# Minibinder interface on rRNA methyltransferase H

A tryptophan, set in a loop beside a cluster of helices, marked this site on ribosomal RNA large subunit methyltransferase H from Erythrobacter litoralis. Every structure and binding effect described here was predicted by computation, not measured.

Target sequence: MLLHIIARGKIARSPEEELVTRYEKRLTWPVKLTELPETGGRIPDPQTPFKTVLLDERGKDLSSHRLARQLERWRDDGMRETRFVLGAADGHAQEERAEADLLLAFGSATWPHLLARAMLMEQLYRATSILAGHPYHRAG

Starting minibinder: SRADRRRLRRLEREFREFMEVARLFLSPEDEREAAAEAESDEDDEPEEDPFASEASARRALFFRGMVLYLRMIRRAREAVAQ

Computed backbone of the complex, before any changes:
């Protein structure tokens, strides 16, 4: 199952880009990053069937273990792609929230928009490591 | 150059915003250690600890981010000085 990160805003030549690159190299699942401008841009067509996750501070605060189980269920249900959508600095439209399959948060803190992409990559690395039986979560 | 000064101001602003969140996860000792590590440009990426808790992993992420910011700010200051 493809993990597709779709994010608005430039991260190039930033410390956050370096963090994203470090975790992307460690991911064992297929991953794609699509960078869109703050407004507009063409959203790529998904592989079907697919699921959409929005990163939203009002979302569910899932542990890495619960996120791993969600990804496992969708993969086992035959989903071809899971999209992780990070909005512009001012968040998601109501229509986007209404159409999402999951609203996801990482704790109660408000994340700087440049850091949110690195946070997501770290969480995806941990979740996919759980599913691979990585020693970190093996005994859990 | 004018472009270099603009980049430096942007990095300094972004670093302040980053640190407002990072201080929720980093101790003052962590900040001192990150600043000390940032004095060098050595590639010192440690291996990921597969047994780290979520809290420890978050702290490590912010620690590395702080080191990277301080290194980039130093380099940007050097570019402005030329």
């Amino acid at each position: 199952m493809l993990l597709h990160i779709i994010a608005r805003g430039k991260i190039a030549r930033s410390p956050e880009e370096e963090l994203v690159t470090r975790y992307e190299k460690r991911l064992t699942w297929p991953v794609k990053l699509t960078e869109l401008p703050e407004t507009g841009g063409r959203i790529p067509d998904p592989q079907t069937p697919f699921k959409t996750v929005l990163l939203d501070e009002r979302g569910k605060d899932l542990s890495s273990h619960r996120l791993a189980r969600q990804l496992e269920r969708w993969r086992d249900d035959g989903m071809r792609e899971t999209r992780f959508v990070l909005g512009a600095a001012d968040g998601h439209a109501q229509e986007e929230r209404a159409e999402a399959d999951l609203l996801l948060a990482f704790g109660s803190a408000t994340w700087p928009h440049l850091l949110a992409r690195a946070m997501l990559m770290e969480q995806l690395y941990r979740a996919t490591s759980i599913l691979a039986g990585h020693p970190y979560h093996r005994a859990g | 150059s004018r472009a270099d000064r603009r980049r430096l101001r942007r990095l300094e602003r972004e670093f302040r915003e980053f640190m407002e969140v990072a201080r929720l996860f980093l101790s003052p000792e962590d900040e001192r250690e990150a600043a000390a590590e940032a004095e060098s440009d050595e590639d010192d990426e440690p291996e990921e600890d597969p047994f780290a808790s979520e809290a420890s992993a978050r702290r490590a992420l912010f620690f590395r981010g702080m080191v990277l910011y301080l290194r980039m700010i130093r380099r940007a200051r050097e570019a402005v000085a030329q």

The 82-residue binder met the target through helix 3, the loop before it and part of helix 1. Each candidate was compared with the baseline, the best design up to that point. Mutations always refer to the binder.

## Helix 3 and the loop leading into it

The first candidate, R58->P + Y69->E, replaced an arginine resting on target M119 and a tyrosine that lay against target P15 and hydrogen-bonded to E16. Modeling suggested that the pair loosened binding greatly. No reliable docking emerged. Proline may have disrupted helix 3, and glutamate may have been repelled by target E16.

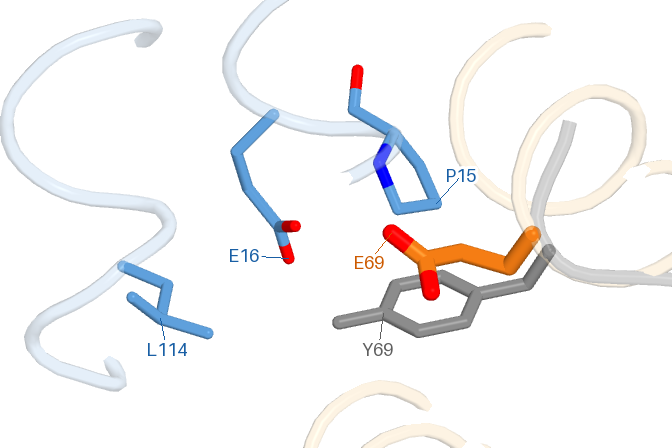
Y69->E superposed on the baseline pose, with the old side chain gray, the new one orange, and target P15, E16 and L114 blue. Here and below, any dashes link polar atoms that lie close in one sampled model; some don't hold up in repeat predictions, and the text doesn't count them.

In F51->W + A52->I, the phenylalanine had no consistent partner, while the alanine's backbone hydrogen-bonded to target R126. The pair made for an essentially unchanged binder in the prediction. Binder W51 reached target S129, Y136 and H137 without evident benefit, and I52 kept the bond, which needed no particular side chain.

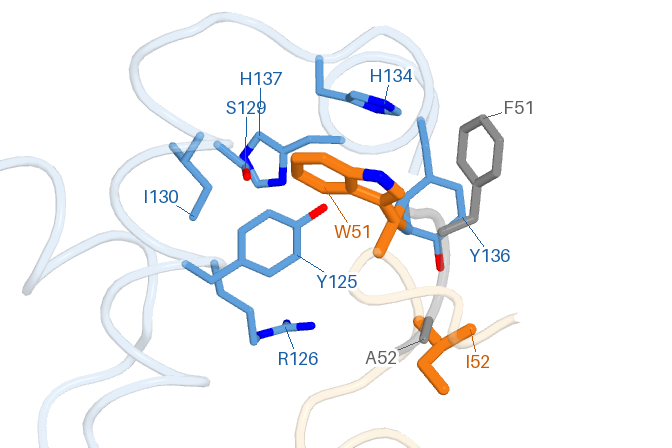
F51->W + A52->I beside target R126, S129, Y136 and H137.

R58->P + F62->Y altered the arginine on target M119 and a phenylalanine against target W111 and L115. Swapped into the baseline, these mutations severely impaired predicted binding, and the binder could not be placed with confidence. Having appeared in both large losses, the helix-breaking proline was the likely culprit, though it was never tested alone.

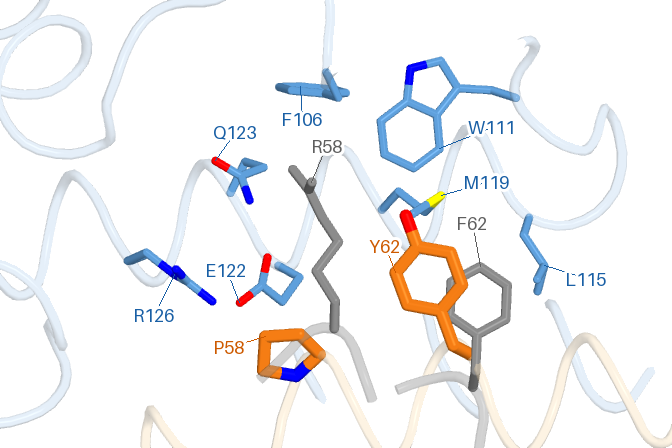
R58->P + F62->Y near target W111, L115 and M119.

L61->F + F62->L exchanged two neighbors, the leucine touching target L19, Y23 and M119 and the phenylalanine touching target W111 and L115. The computed effect was to strengthen binding greatly, and this candidate became the baseline. Binder F61 kept the leucine's partners and added target L115, A118 and E122, while L62 retained only W111. The pair may have fitted this largely hydrophobic surface better together.

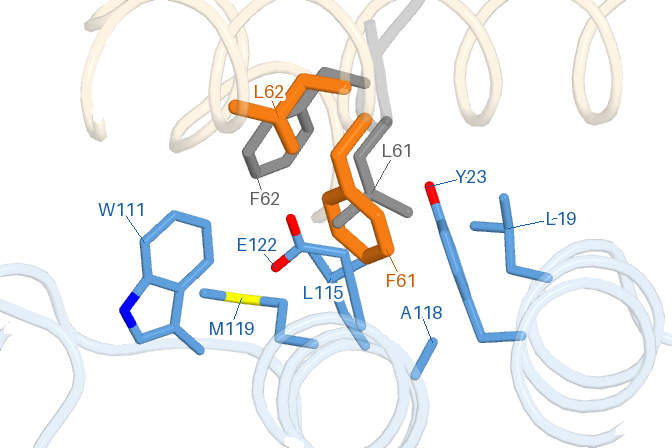
L61->F + F62->L among target L19, Y23, W111, L115, A118, M119 and E122.

E48->V + F61->L removed that newly placed ring, along with a glutamate that hydrogen-bonded to target Y23 and formed a salt bridge with R26. The prediction was roughly affinity-neutral, and the baseline stood. Binder V48 still touched target Y23, L61 covered less surface than the ring, and L62 picked up target L115. The preceding gain therefore could not be assigned to F61 alone.

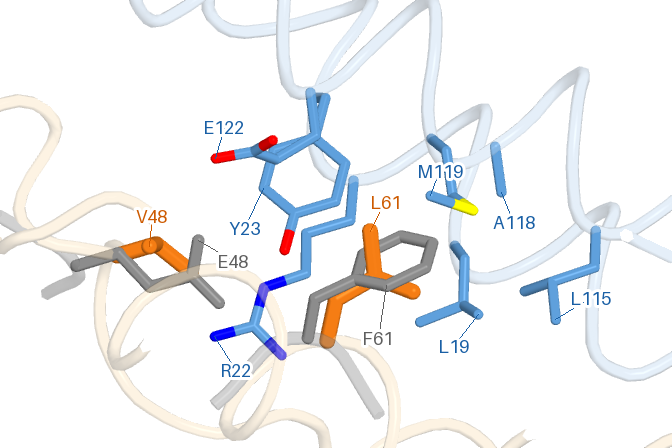
E48->V + F61->L with target L19, Y23, L115 and M119.

L70->G removed a helix 3 side chain that had no lasting contact with the target. Next to the baseline, the variant was predicted to bind about equally well, and it was not kept. Glycine made no contact either, consistent with a position outside the interface.

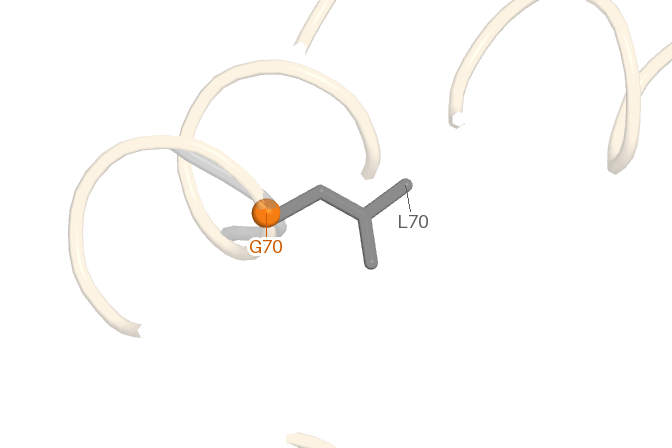
L70->G, with no target residue near enough to show.

## The hydrophobic center and its polar rim

L24->T + F61->Y changed a leucine that grazed target A109 and the ring seated among target L19, Y23 and M119. The modeled complex suggested much looser binding. The binder adopted a different pose, with T24 free of the target and Y61 against target D61, L62, F106, M119 and Q123. The added hydroxyl, now bonded to the backbone of target L62, may have been poorly tolerated in the original pocket.

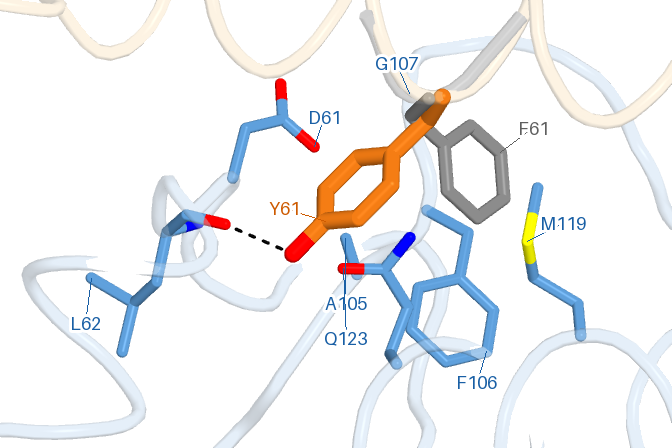
F61->Y, with the baseline binder superposed on the candidate's pose, near target D61, L62, F106, M119 and Q123.

R64->Q replaced an arginine lying against target L19. It made for a better predicted binder and entered the baseline. Glutamine kept that contact and hydrogen-bonded to target R22 and Y23. A neutral amide probably suited the neighborhood of target R22 better than another positive charge.

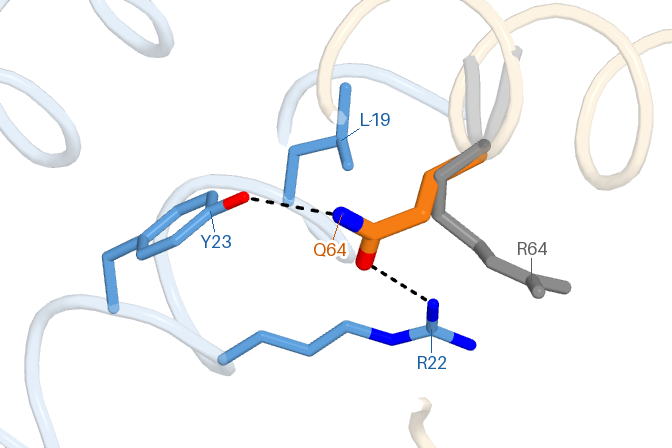
R64->Q beside target L19, R22 and Y23.

R7->Y + E48->P replaced an arginine pressed against the like-charged target R13 and the glutamate bonded to target Y23 and R26. Introduced into the baseline, the pair boosted predicted binding, and both were carried forward. Binder Y7 lay along target R13 and hydrogen-bonded to its backbone. Binder P48 nestled against target Y23, R26 and Y125, while binder E47 took over the salt bridge. Either charge relief or closer loop packing could have contributed.

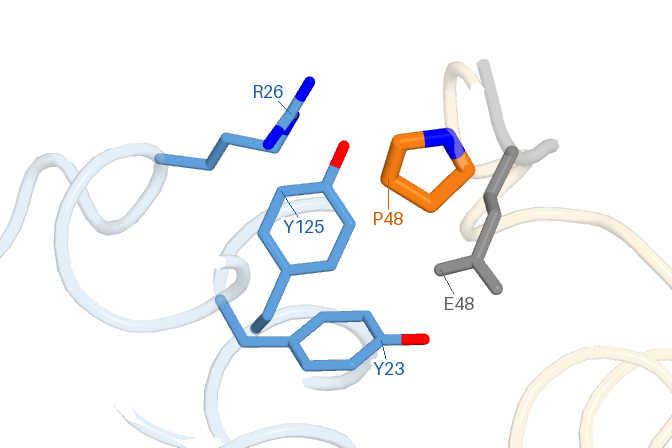
E48->P beside target Y23, R26 and Y125.

F61->W enlarged the ring that touched target L19, Y23, L115, A118, M119 and E122. Its computed effect was to weaken binding sharply. Tryptophan lost target L19, Y23 and A118, and nearby binder E54, A57 and R58 also gave up contacts. The indole was probably too bulky to let helix 3 sit closely.

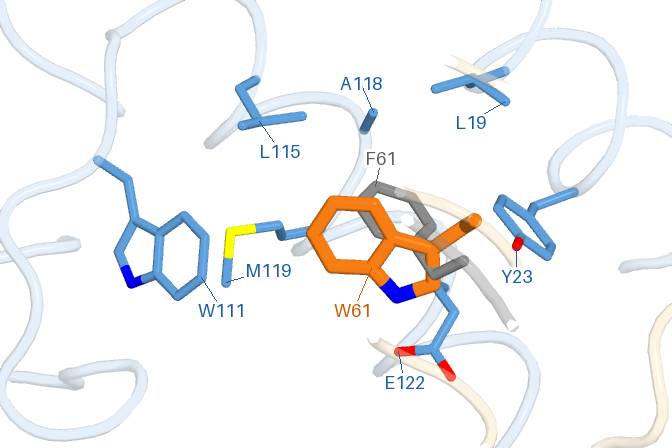
F61->W among target L19, Y23, L115, M119 and E122.

## The loop and the flanks of helix 3

E45->L + P50->Q changed two loop residues. The glutamate touched target R22 and paired with K25 and R26, while the proline lay on target Y125, R126 and S129, with a backbone hydrogen bond to R126. The prediction was affinity-reducing. Binder L45 kept only target R22, Q50 merely brushed the surface, and binder P48 and F51 lost some packing. The missing salt bridges, a floppier loop or both may have been responsible.

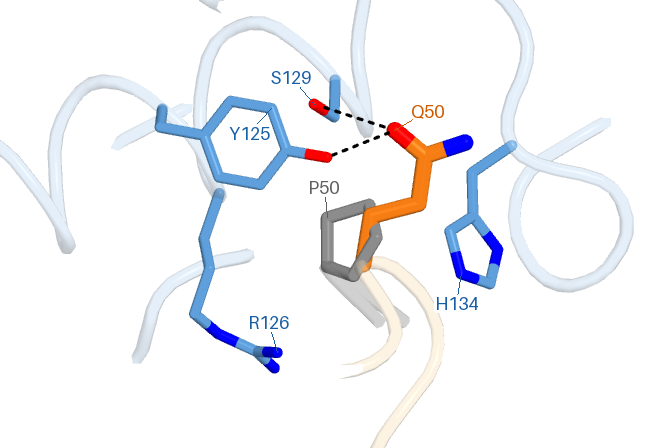
P50->Q near target Y125, R126, S129 and H134.

F18->L + G65->M replaced a phenylalanine on target L115 and a glycine that scarcely reached target P15 and L19. This variant was predicted to bind worse than the baseline. Binder L18 still met target L115, and M65 touched target P15, E16, L19 and L115, but binder Q64 lost its bond to target R22. Despite its added contacts, methionine may have crowded a tight space.

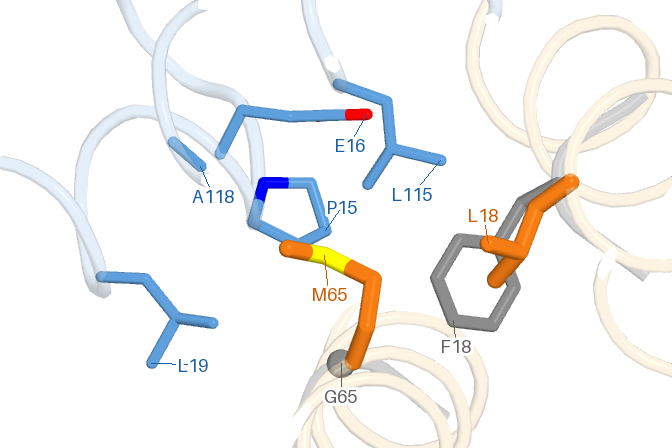
F18->L + G65->M with target P15, E16, L19 and L115.

P50->N + F61->M replaced the proline on target Y125, R126 and S129 and the ring in the central pocket. The modeled complex suggested looser binding. Binder N50 shifted to target P135, M61 fell short of target L115 and E122, and binder F51 slipped off target S129 and I130. Because leucine had been tolerated at position 61, losing the proline was a plausible cause, although neither mutation was isolated.

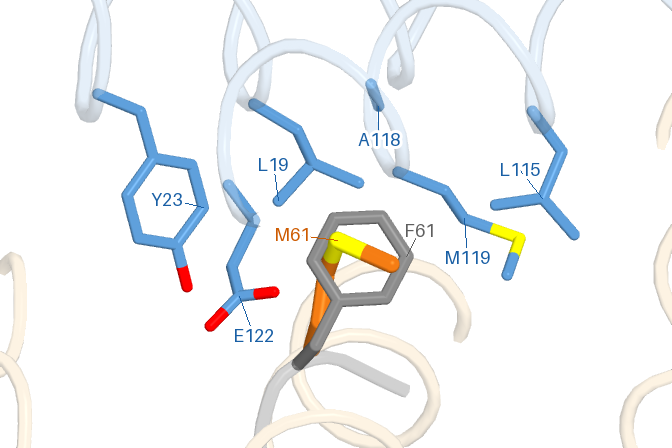
F61->M among target L19, Y23, L115, A118, M119 and E122.

P28->R + Q64->E changed a helix 2 proline with no regular partner and the glutamine bonded to target R22 and Y23. Together they made for a far worse predicted binder. Binder R28 hydrogen-bonded to the backbone of target S108, and E64 formed a salt bridge with target R22 while retaining L19 and Y23. These favorable-looking contacts did not explain the drop, though binder E45, P50 and F51 lost interactions along the loop.

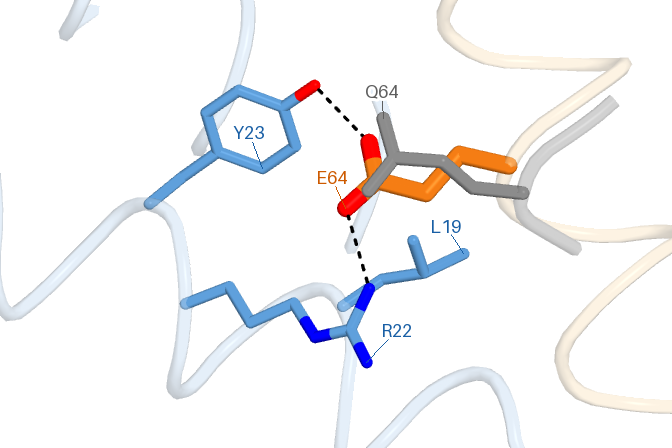
Q64->E beside target L19, R22 and Y23.

E54->D + Y69->K shortened a glutamate engaging target S63, S64 and R126 and replaced the tyrosine on target P15 and E16. Placed in the baseline, the pair impaired predicted binding. Binder D54 preserved the glutamate's contacts and K69 formed a salt bridge with target E16, but binder Q64 and L68 lost part of their hold. Removal of the aromatic ring seemed the likelier cause.

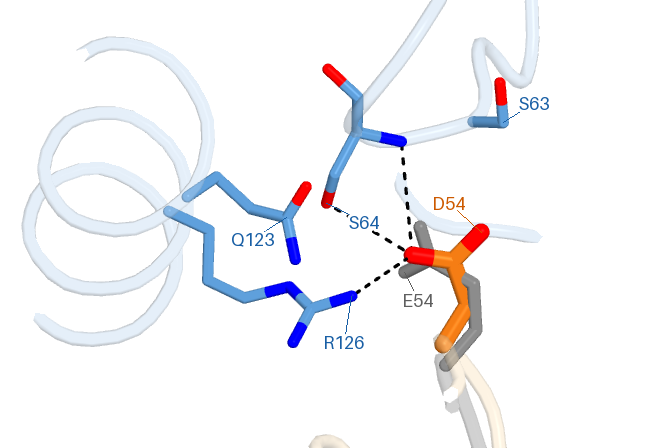
E54->D near target S63, S64, Q123 and R126.

E14->G + P48->E removed a glutamate close to the like-charged target E16 and the proline on target Y23, R26 and Y125. The computed effect was to leave binding about as it was, and neither was kept. Binder G14 had no stable contact, and E48 restored its bonds to target Y23 and R26 as binder E47 lost its bridge. Unless the two mutations offset each other, position 48 was permissive, which hinted that R7->Y had driven the earlier gain.

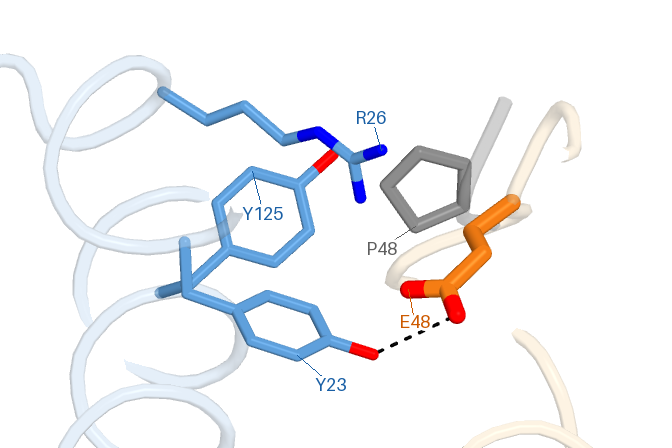
P48->E beside target Y23, R26 and Y125.

## The whole interface

The best design carried R7->Y + E48->P + L61->F + F62->L + R64->Q and was predicted to bind far better than the start.

Final sequence: SRADRRYLRRLEREFREFMEVARLFLSPEDEREAAAEAESDEDDEPEPDPFASEASARRAFLFQGMVLYLRMIRRAREAVAQ

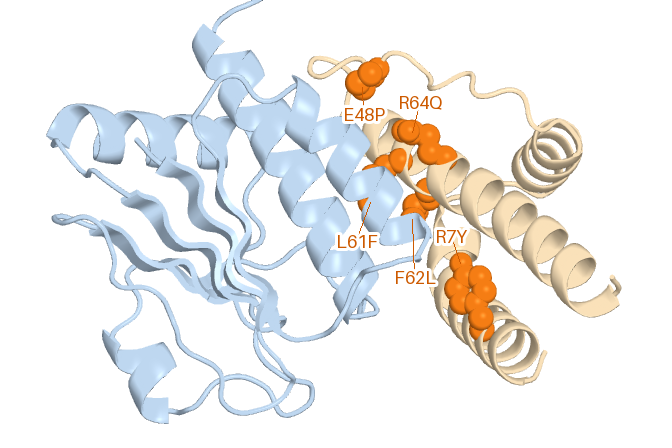
The final complex, with the target pale blue, the binder pale orange and side chains that differ from the start as orange spheres.

The predictions favored a hydrophobic face on helix 3 that matched the space around target L19, Y23, L115 and M119. That meant phenylalanine or leucine at binder position 61, with leucine at 62 against target W111. At the rim they favored neutral hydrogen-bonding side chains: glutamine at 64 beside target R22 and probably tyrosine at 7 beside target R13.

Less directly, paired mutations supported keeping binder Y69 over target P15 and E16, glycine at binder position 65, and a loop with P50 on target R126 and acidic residues facing target K25 and R26. Binder positions 48 and 70 appeared tolerant. The predictions clearly disfavored tryptophan at 61 and, with the uncertainty of paired changes, tyrosine at 61, proline at 58 and glutamate at 64.